Biochemist: Which surface does this minibinder cover on its target, the immunity protein Imm1 from Sphingomonas?

Target sequence: MTGRSLEDCLQAIGQAIADVIDGDPDGAFLYAEVEPDMVYEALFLDRNGSVEYIDTSDVLSKALFDAWSASEPGKVWSTLSYAIVGSAFDASFQYPDEISDDEGPEDRRRRVLKARYGDKPIKYPPPPSDAMEV

Starting binder sequence: MAKLRVLNPLPYDRDRYSYATVFAEPEPGETLREVLAEVKEALGLPPDVVLFVRQSGDGYVVSVRHYRR

Predicted complex (target, then binder):
């Protein structure tokens, strides 16, 4: 299929978010950073004044990488902020020249989340238990 | 160096793919890129493999999902 426009990829992201959320995806917010060898992703859902971290899926992760890969040279973005608003979405990007070399993705994400949610508590899942020694 | 705990054992090769999921707890001041390099080295992964990174508490869940080459 040749429909690999950025717009098509953004629609696929929205569908993948809706597919991982049980119930209404309104209020979902995805923060992502993509590099040639990394997809950093964090999905949040605001329900009635509290915010929950939602595990992503392989489909969402691939949709993010596809969207990044669909960008033209010279217009490759570094970060994506993607919000589901009702049945639509708002997407905004930051480009490499807008990113400080002194800041990591966790610091940028923290700033974005503070701006969006203020002092709302965000509930993260507990750390996974040990499974096996390698 | 980060503490690494394997959540899915390697190798898993359905249809000639390998995947693993690792929980990484970084040292103070350690960057995400440093942590990812350590994960690649610990799992013997090629340096250009795409890693999928999610925040989990103060650490990261890092996975390799269905990539070959």
């Amino acid at each position: 299929m040749t429909g690999r426009s950025l717009e098509d990829c953004l629609q696929a992201i929205g569908q993948a978010i809706a597919d991982v959320i049980d119930g209404d995806p309104d209020g979902a917010f995805l923060y992502a950073e993509v590099e040639p060898d990394m997809v950093y992703e964090a999905l949040f859902l605001d329900r009635n004044g509290s915010v929950e971290y939602i595990d992503t899926s392989d489909v969402l992760s691939k949709a993010l990488f596809d969207a990044w890969s669909a960008s033209e040279p010279g217009k490759v973005w570094s970060t994506l902020s993607y919000a589901i608003v009702g049945s639509a979405f708002d997407a905004s990007f930051q480009y490499p020249d807008e990113i400080s070399d002194d800041e990591g993705p966790e610091d940028r994400r923290r700033r974005v989340l503070k701006a969006r949610y203020g002092d709302k508590p965000i509930k993260y899942p507990p750390p996974p238990s040990d499974a096996m020694e390698v | 160096m980060a503490k690494l705990r394997v959540l899915n054992p390697l190798p898993y090769d359905r249809d000639r793919y390998s995947y693993a999921t690792v929980f990484a707890e970084p040292e103070p001041g350690e960057t995400l890129r440093e942590v990812l390099a350590e994960v690649k080295e610990a799992l013997g992964l090629p340096p250009d493999v795409v890693l999928f990174v999610r925040q989990s508490g103060d650490g990261y869940v890092v996975s390799v999902r269905h990539y070959r080459r």

Structural biologist: It covers an exposed strand edge, nearby helices and loops, and the target's C-terminal tail. The binder's third strand forms backbone hydrogen bonds with target Asp37, Val39 and Glu41. All structures and outcomes here are computed, not measured.

Biochemist: The first trial pairs F23R in the binder's second strand with F52H in its third. What happens?

Structural biologist: Predicted affinity decreases. Binder Phe23 rests on target Pro127 and Pro128, and Phe52 on target Val39 and Ser61. Polar replacements may suit these largely nonpolar spots poorly, but the variant cannot be placed reliably, and neither substitution can be singled out.

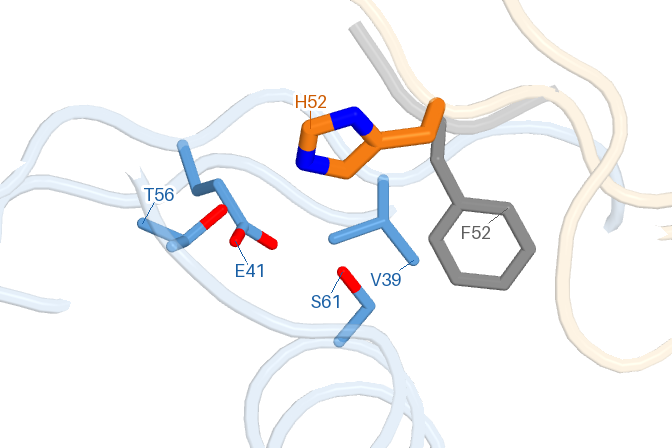
F52H, with the old side chain gray, the new one orange, and target Val39, Glu41, Thr56 and Ser61 blue. Each close-up shows one of several predicted models, with close polar atoms joined by dashes; the text goes by what most predictions agree on, which may be fewer bonds.

Biochemist: What about V53H, in the third strand?

Structural biologist: It underperforms in silico. Binder Val53 lies against target Met38 and Tyr40 while its backbone pairs with the target strand. No dependable pose emerges with histidine, which is plausibly too large or polar here.

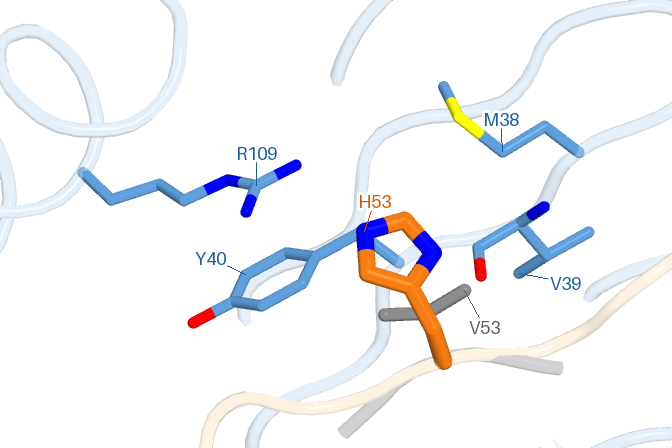
V53H beside target Met38, Val39, Tyr40 and Arg109.

Biochemist: And the loop substitutions L7I and V49A?

Structural biologist: Predicted affinity is essentially unchanged. Isoleucine meets target Pro128 as leucine does, and binder position 49 only grazes target Asp37 either way. The starting design remains the parent sequence, the one each trial builds on.

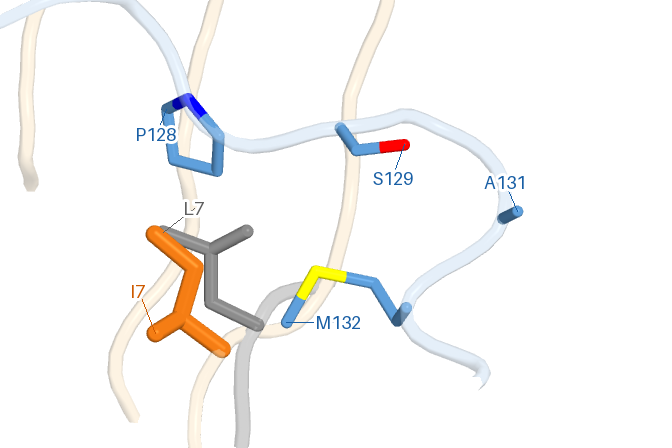
L7I near target Pro128, Ala131 and Met132.

Biochemist: How do R54K and Q55P fare in the third strand?

Structural biologist: They are expected to enhance affinity, and both enter the parent sequence. Where binder Arg54 only brushes the surface, lysine forms a salt bridge with target Asp55 and a hydrogen bond to Thr56. Proline keeps glutamine's contact with target Arg109 and adds Tyr40, Ala42 and Tyr53, a patch that seems suited to a compact nonpolar ring. Either substitution could account for the gain.

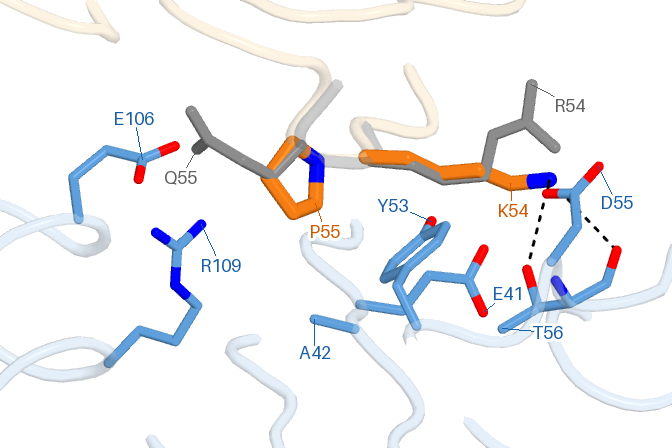
R54K and Q55P among target Ala42, Tyr53, Asp55, Thr56 and Arg109.

Biochemist: What does L32A, in the first helix, do together with K54R?

Structural biologist: Predicted affinity is much lower, and the binder's placement becomes uncertain. In the parent sequence, Leu32 touches target Met38 and Pro105, which alanine is probably too short to reach. Arginine may also disturb lysine's bonds to target Asp55 and Thr56, but this trial cannot separate the effects.

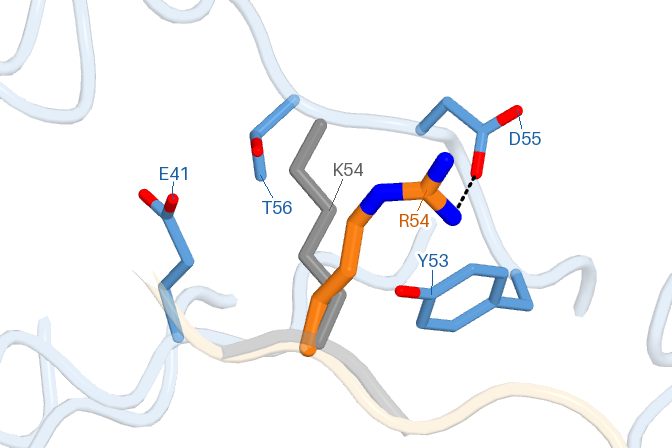
K54R with target Glu41, Tyr53, Asp55 and Thr56.

Biochemist: And V50E with V53F, both in the third strand?

Structural biologist: The variant is less likely to bind, by the model. Phenylalanine keeps valine's contacts, while glutamate stays against target Asp37 and adds Phe65. Elsewhere, packing against target Pro105, Glu106 and Arg109 is lost. The adjacent negative charges may repel, or the larger ring may ease the binder away from that helix.

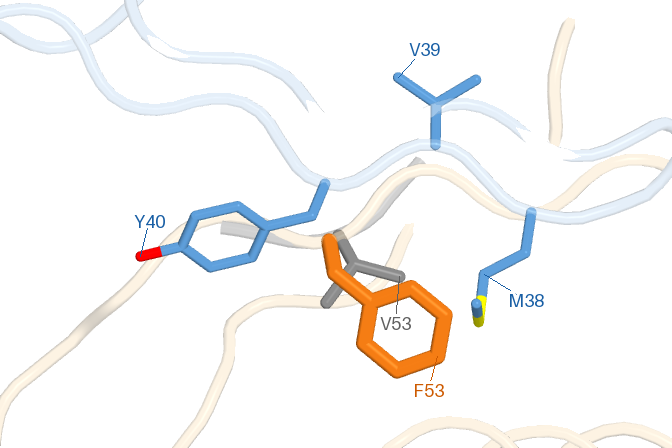
V53F against target Met38, Val39 and Tyr40.

Biochemist: What about F52L alone, in the same strand?

Structural biologist: Predicted affinity increases, so Leu52 joins the parent sequence. It retains phenylalanine's contacts with target Val39 and Ser61 and adds Glu41. Binder Leu32, Val50 and Lys54 also gain packing, suggesting that a smaller side chain that is still hydrophobic lets its neighbors settle closer.

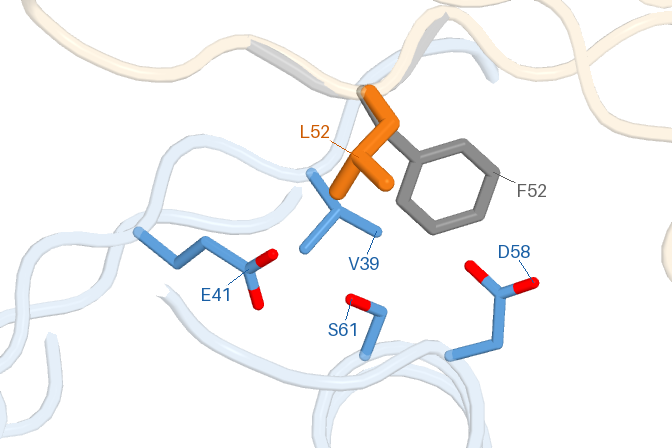
F52L beside target Val39, Glu41, Asp58 and Ser61.

Biochemist: What follows from V50A with L52F?

Structural biologist: The pair underperforms badly in silico. Binder Val50 spans target Asp37, Met38 and Phe65, whereas alanine reaches only Asp37. Phenylalanine gives up target Glu41, and binder Tyr67 loses its hold on target Lys62 and Phe65. Thinner hydrophobic packing probably compounds the cost of undoing F52L.

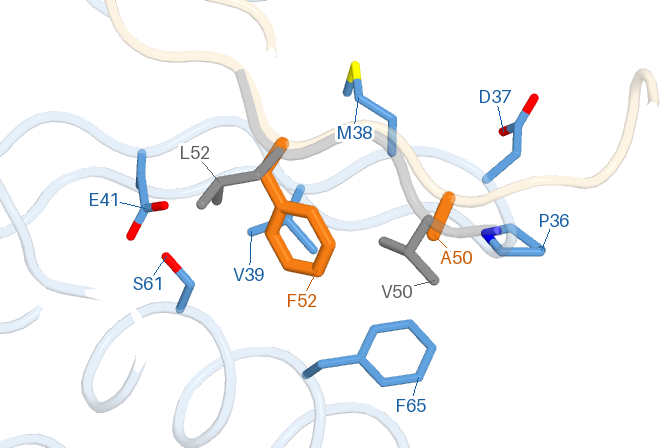
V50A and L52F with target Asp37, Met38, Val39, Glu41 and Phe65.

Biochemist: How about R65L in the fourth strand and Y67R in the following loop?

Structural biologist: Predicted affinity stays about level. Leucine trades a salt bridge with target Asp58 for packing on Ser61 and Lys62, while arginine loses tyrosine's contacts with target Lys62 and Phe65. The binder shifts, bringing its His66 onto target Phe65 and its Arg68 to the backbone of target Pro36, which may compensate. Neither substitution is kept.

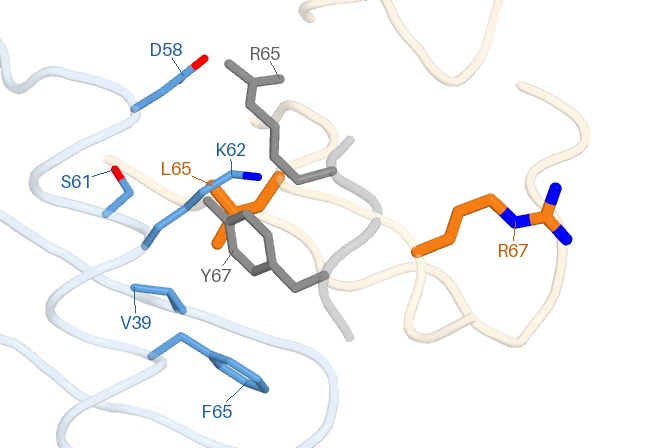
R65L and Y67R near target Asp58, Ser61, Lys62 and Phe65.

Biochemist: And K3R in the first strand with L51M in the third?

Structural biologist: This outperforms the parent sequence in silico, and both are carried forward. Their own contacts don't explain it: binder position 3 still skims target Glu133, and position 51 keeps its backbone bonds to target Asp37 and Val39. The benefit may be indirect, since binder Tyr67 and Arg68 gain hydrogen bonds to the backbones of target Lys62 and Pro36, respectively.

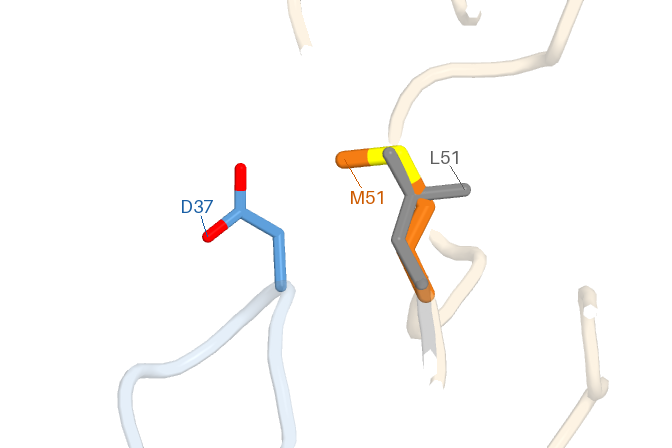
L51M next to target Asp37.

Biochemist: What do N8E and T21K do in the loops?

Structural biologist: They leave predicted affinity about the same and are not retained. Neither position engages the target consistently before or after, which may be why new charges are tolerated.

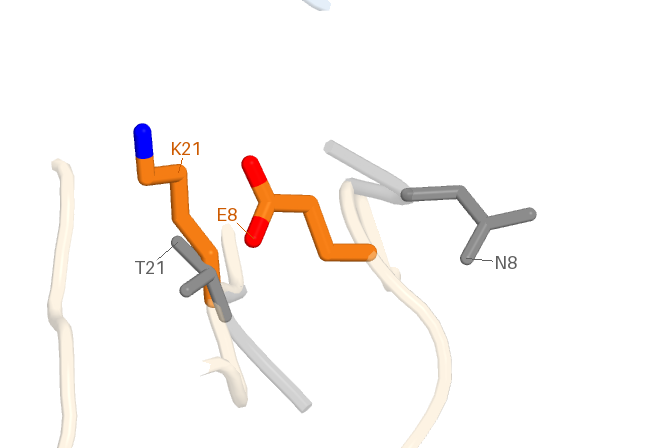
N8E and T21K, with no target residue close enough to draw.

Biochemist: How does M51L in the third strand fare with R65E in the fourth?

Structural biologist: The variant is far less likely to bind, by the model. Binder Arg65 forms a salt bridge with target Asp58, whereas glutamate merely grazes target Ser61 and is probably repelled by that aspartate. Leucine keeps methionine's backbone pairing, but the hydrogen bonds from binder Tyr67 and Arg68 disappear. Both substitutions may contribute.

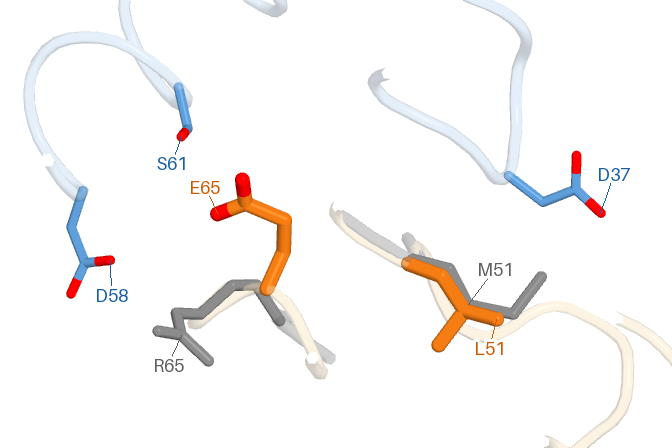
M51L and R65E with target Asp37, Asp58 and Ser61.

Biochemist: And R16F with V49I, both in loops?

Structural biologist: Predicted affinity decreases sharply, and the contacts offer no explanation. Binder position 16 has no lasting target contact in either form, and isoleucine, like valine, hardly reaches target Asp37.

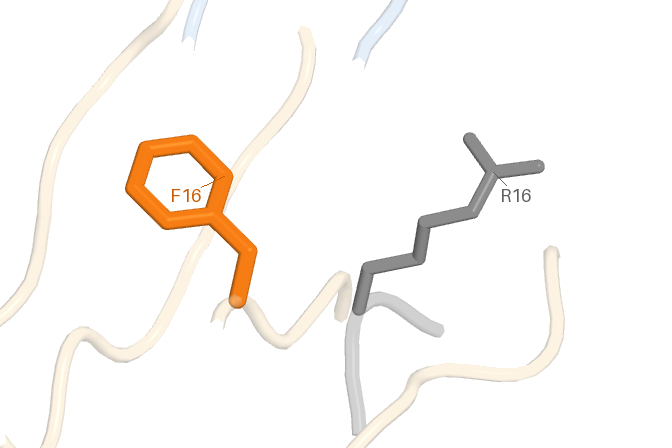
R16F, with the old binder laid onto the new pose and no target residue near enough to show.

Biochemist: What does K54R do by itself?

Structural biologist: It is expected to reduce affinity greatly. Arginine keeps the salt bridge with target Asp55 but loses lysine's packing on Glu41 and its hydrogen bonds to the side chain and backbone of Thr56. Binder Tyr67 and Arg68 lose their hydrogen bonds too. Charge alone seems insufficient: lysine's small ammonium group probably fits where a broad guanidinium cannot.

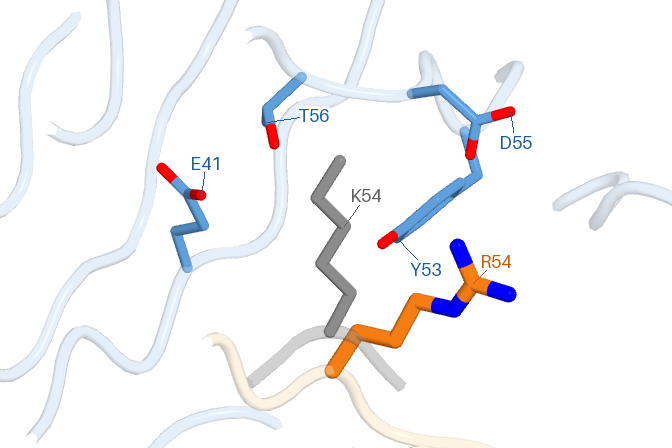
K54R beside target Glu41, Tyr53, Asp55 and Thr56.

Biochemist: What about R33E, in the first helix?

Structural biologist: Predicted affinity is lower. Binder Arg33 makes a salt bridge with target Glu35, while the new glutamate finds no stable partner on the target. Reversing the charge likely turns an attraction into a repulsion at this acidic edge.

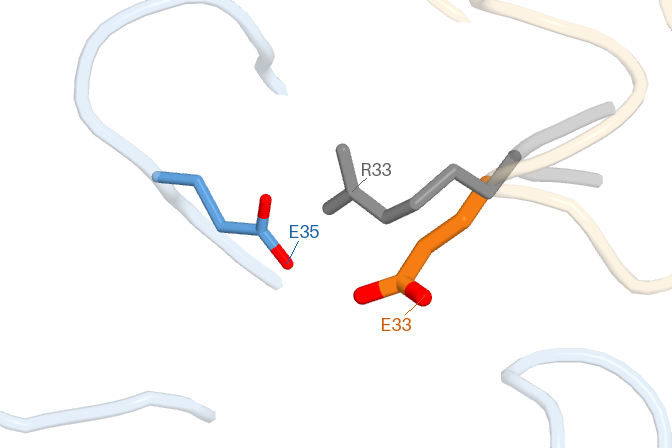
R33E near target Glu35.

Biochemist: And Y67V, in the loop after the fourth strand?

Structural biologist: It underperforms in silico by a wide margin. Binder Tyr67 lies against target Lys62 and Phe65 and forms a hydrogen bond to the backbone of that lysine. Valine keeps none of this, presumably being too short. Binder Val50 also loses target Phe65, and binder Arg68 its bond to target Pro36. The earlier variant with Y67R gives up the tyrosine too, but there the accompanying R65L and the shifted pose may make up for it.

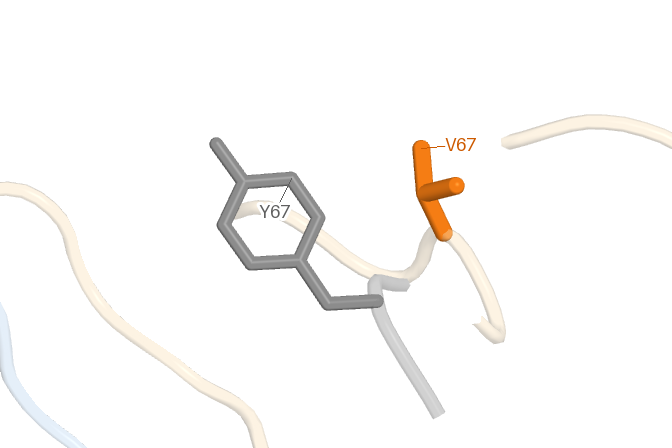
Y67V, with the old binder laid onto the new pose and no target residue close enough to appear.

Biochemist: What happens with V50L and L52W, in the third strand?

Structural biologist: Predicted affinity is far lower. Leucine keeps valine's contacts, and tryptophan adds target Phe65 to the Val39 and Ser61 that position 52 already touches. Farther away, binder Leu32, Pro55 and Tyr60 lose their packing on target Pro105, Arg109 and Glu106, respectively, although Pro55 and Tyr60 find other partners. The extra bulk may tilt the binder away from its fit against that helix.

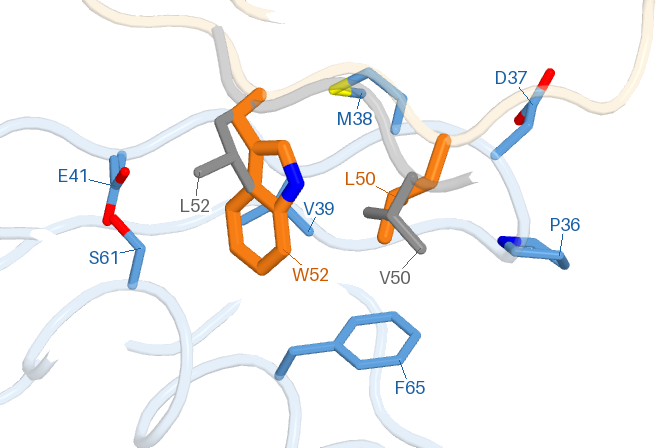
V50L and L52W among target Asp37, Met38, Val39, Ser61 and Phe65.

Biochemist: Which design comes out best overall?

Structural biologist: The parent sequence carrying K3R, L51M, F52L, R54K and Q55P. It far outperforms the starting design in silico, and its interface is predicted with confidence.

Final binder sequence: MARLRVLNPLPYDRDRYSYATVFAEPEPGETLREVLAEVKEALGLPPDVVMLVKPSGDGYVVSVRHYRR

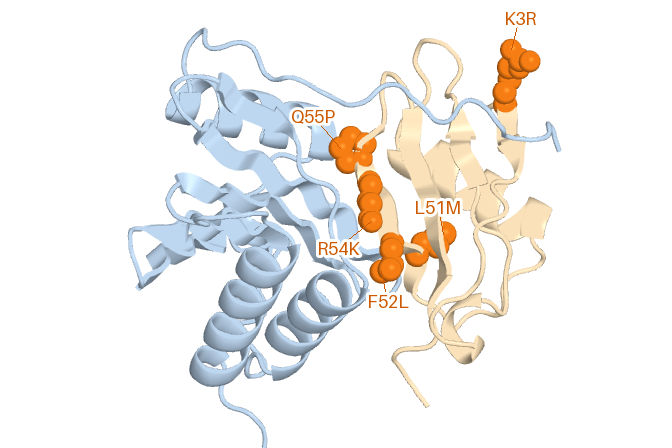
The final complex, with the target pale blue, the binder pale orange, and the side chains that differ from the start as orange spheres.

Biochemist: So what does this target want from a binder?

Structural biologist: The predictions favor a strand that pairs with target Asp37, Val39 and Glu41 through the backbone of binder positions 51 and 53. Along it they favor modest nonpolar side chains, namely Val50, Leu52, Val53 and Pro55, with lysine at 54 to reach both target Asp55 and Thr56. Binder Met51 and Arg3 are favored as a pair, with their separate roles unresolved.

Around that strand, the modelled interface uses leucines at binder positions 32 and 36 to cover target Met38, Tyr40 and Pro105, and tyrosine at 67 against target Lys62 and Phe65. Binder Leu7 and Phe23 rest on the prolines of the target's tail, while the first strand pairs with the tail's backbone. Positive charges at binder positions 33, 40 and 65 meet target Glu35, Asp37 and Asp58, respectively.

The predictions argue against glutamate facing those acidic residues, aromatic rings at binder positions 52 and 53, arginine at 54 and valine at 67. Alanine at 32 or 50 also looks unfavorable, though each is seen only alongside another substitution.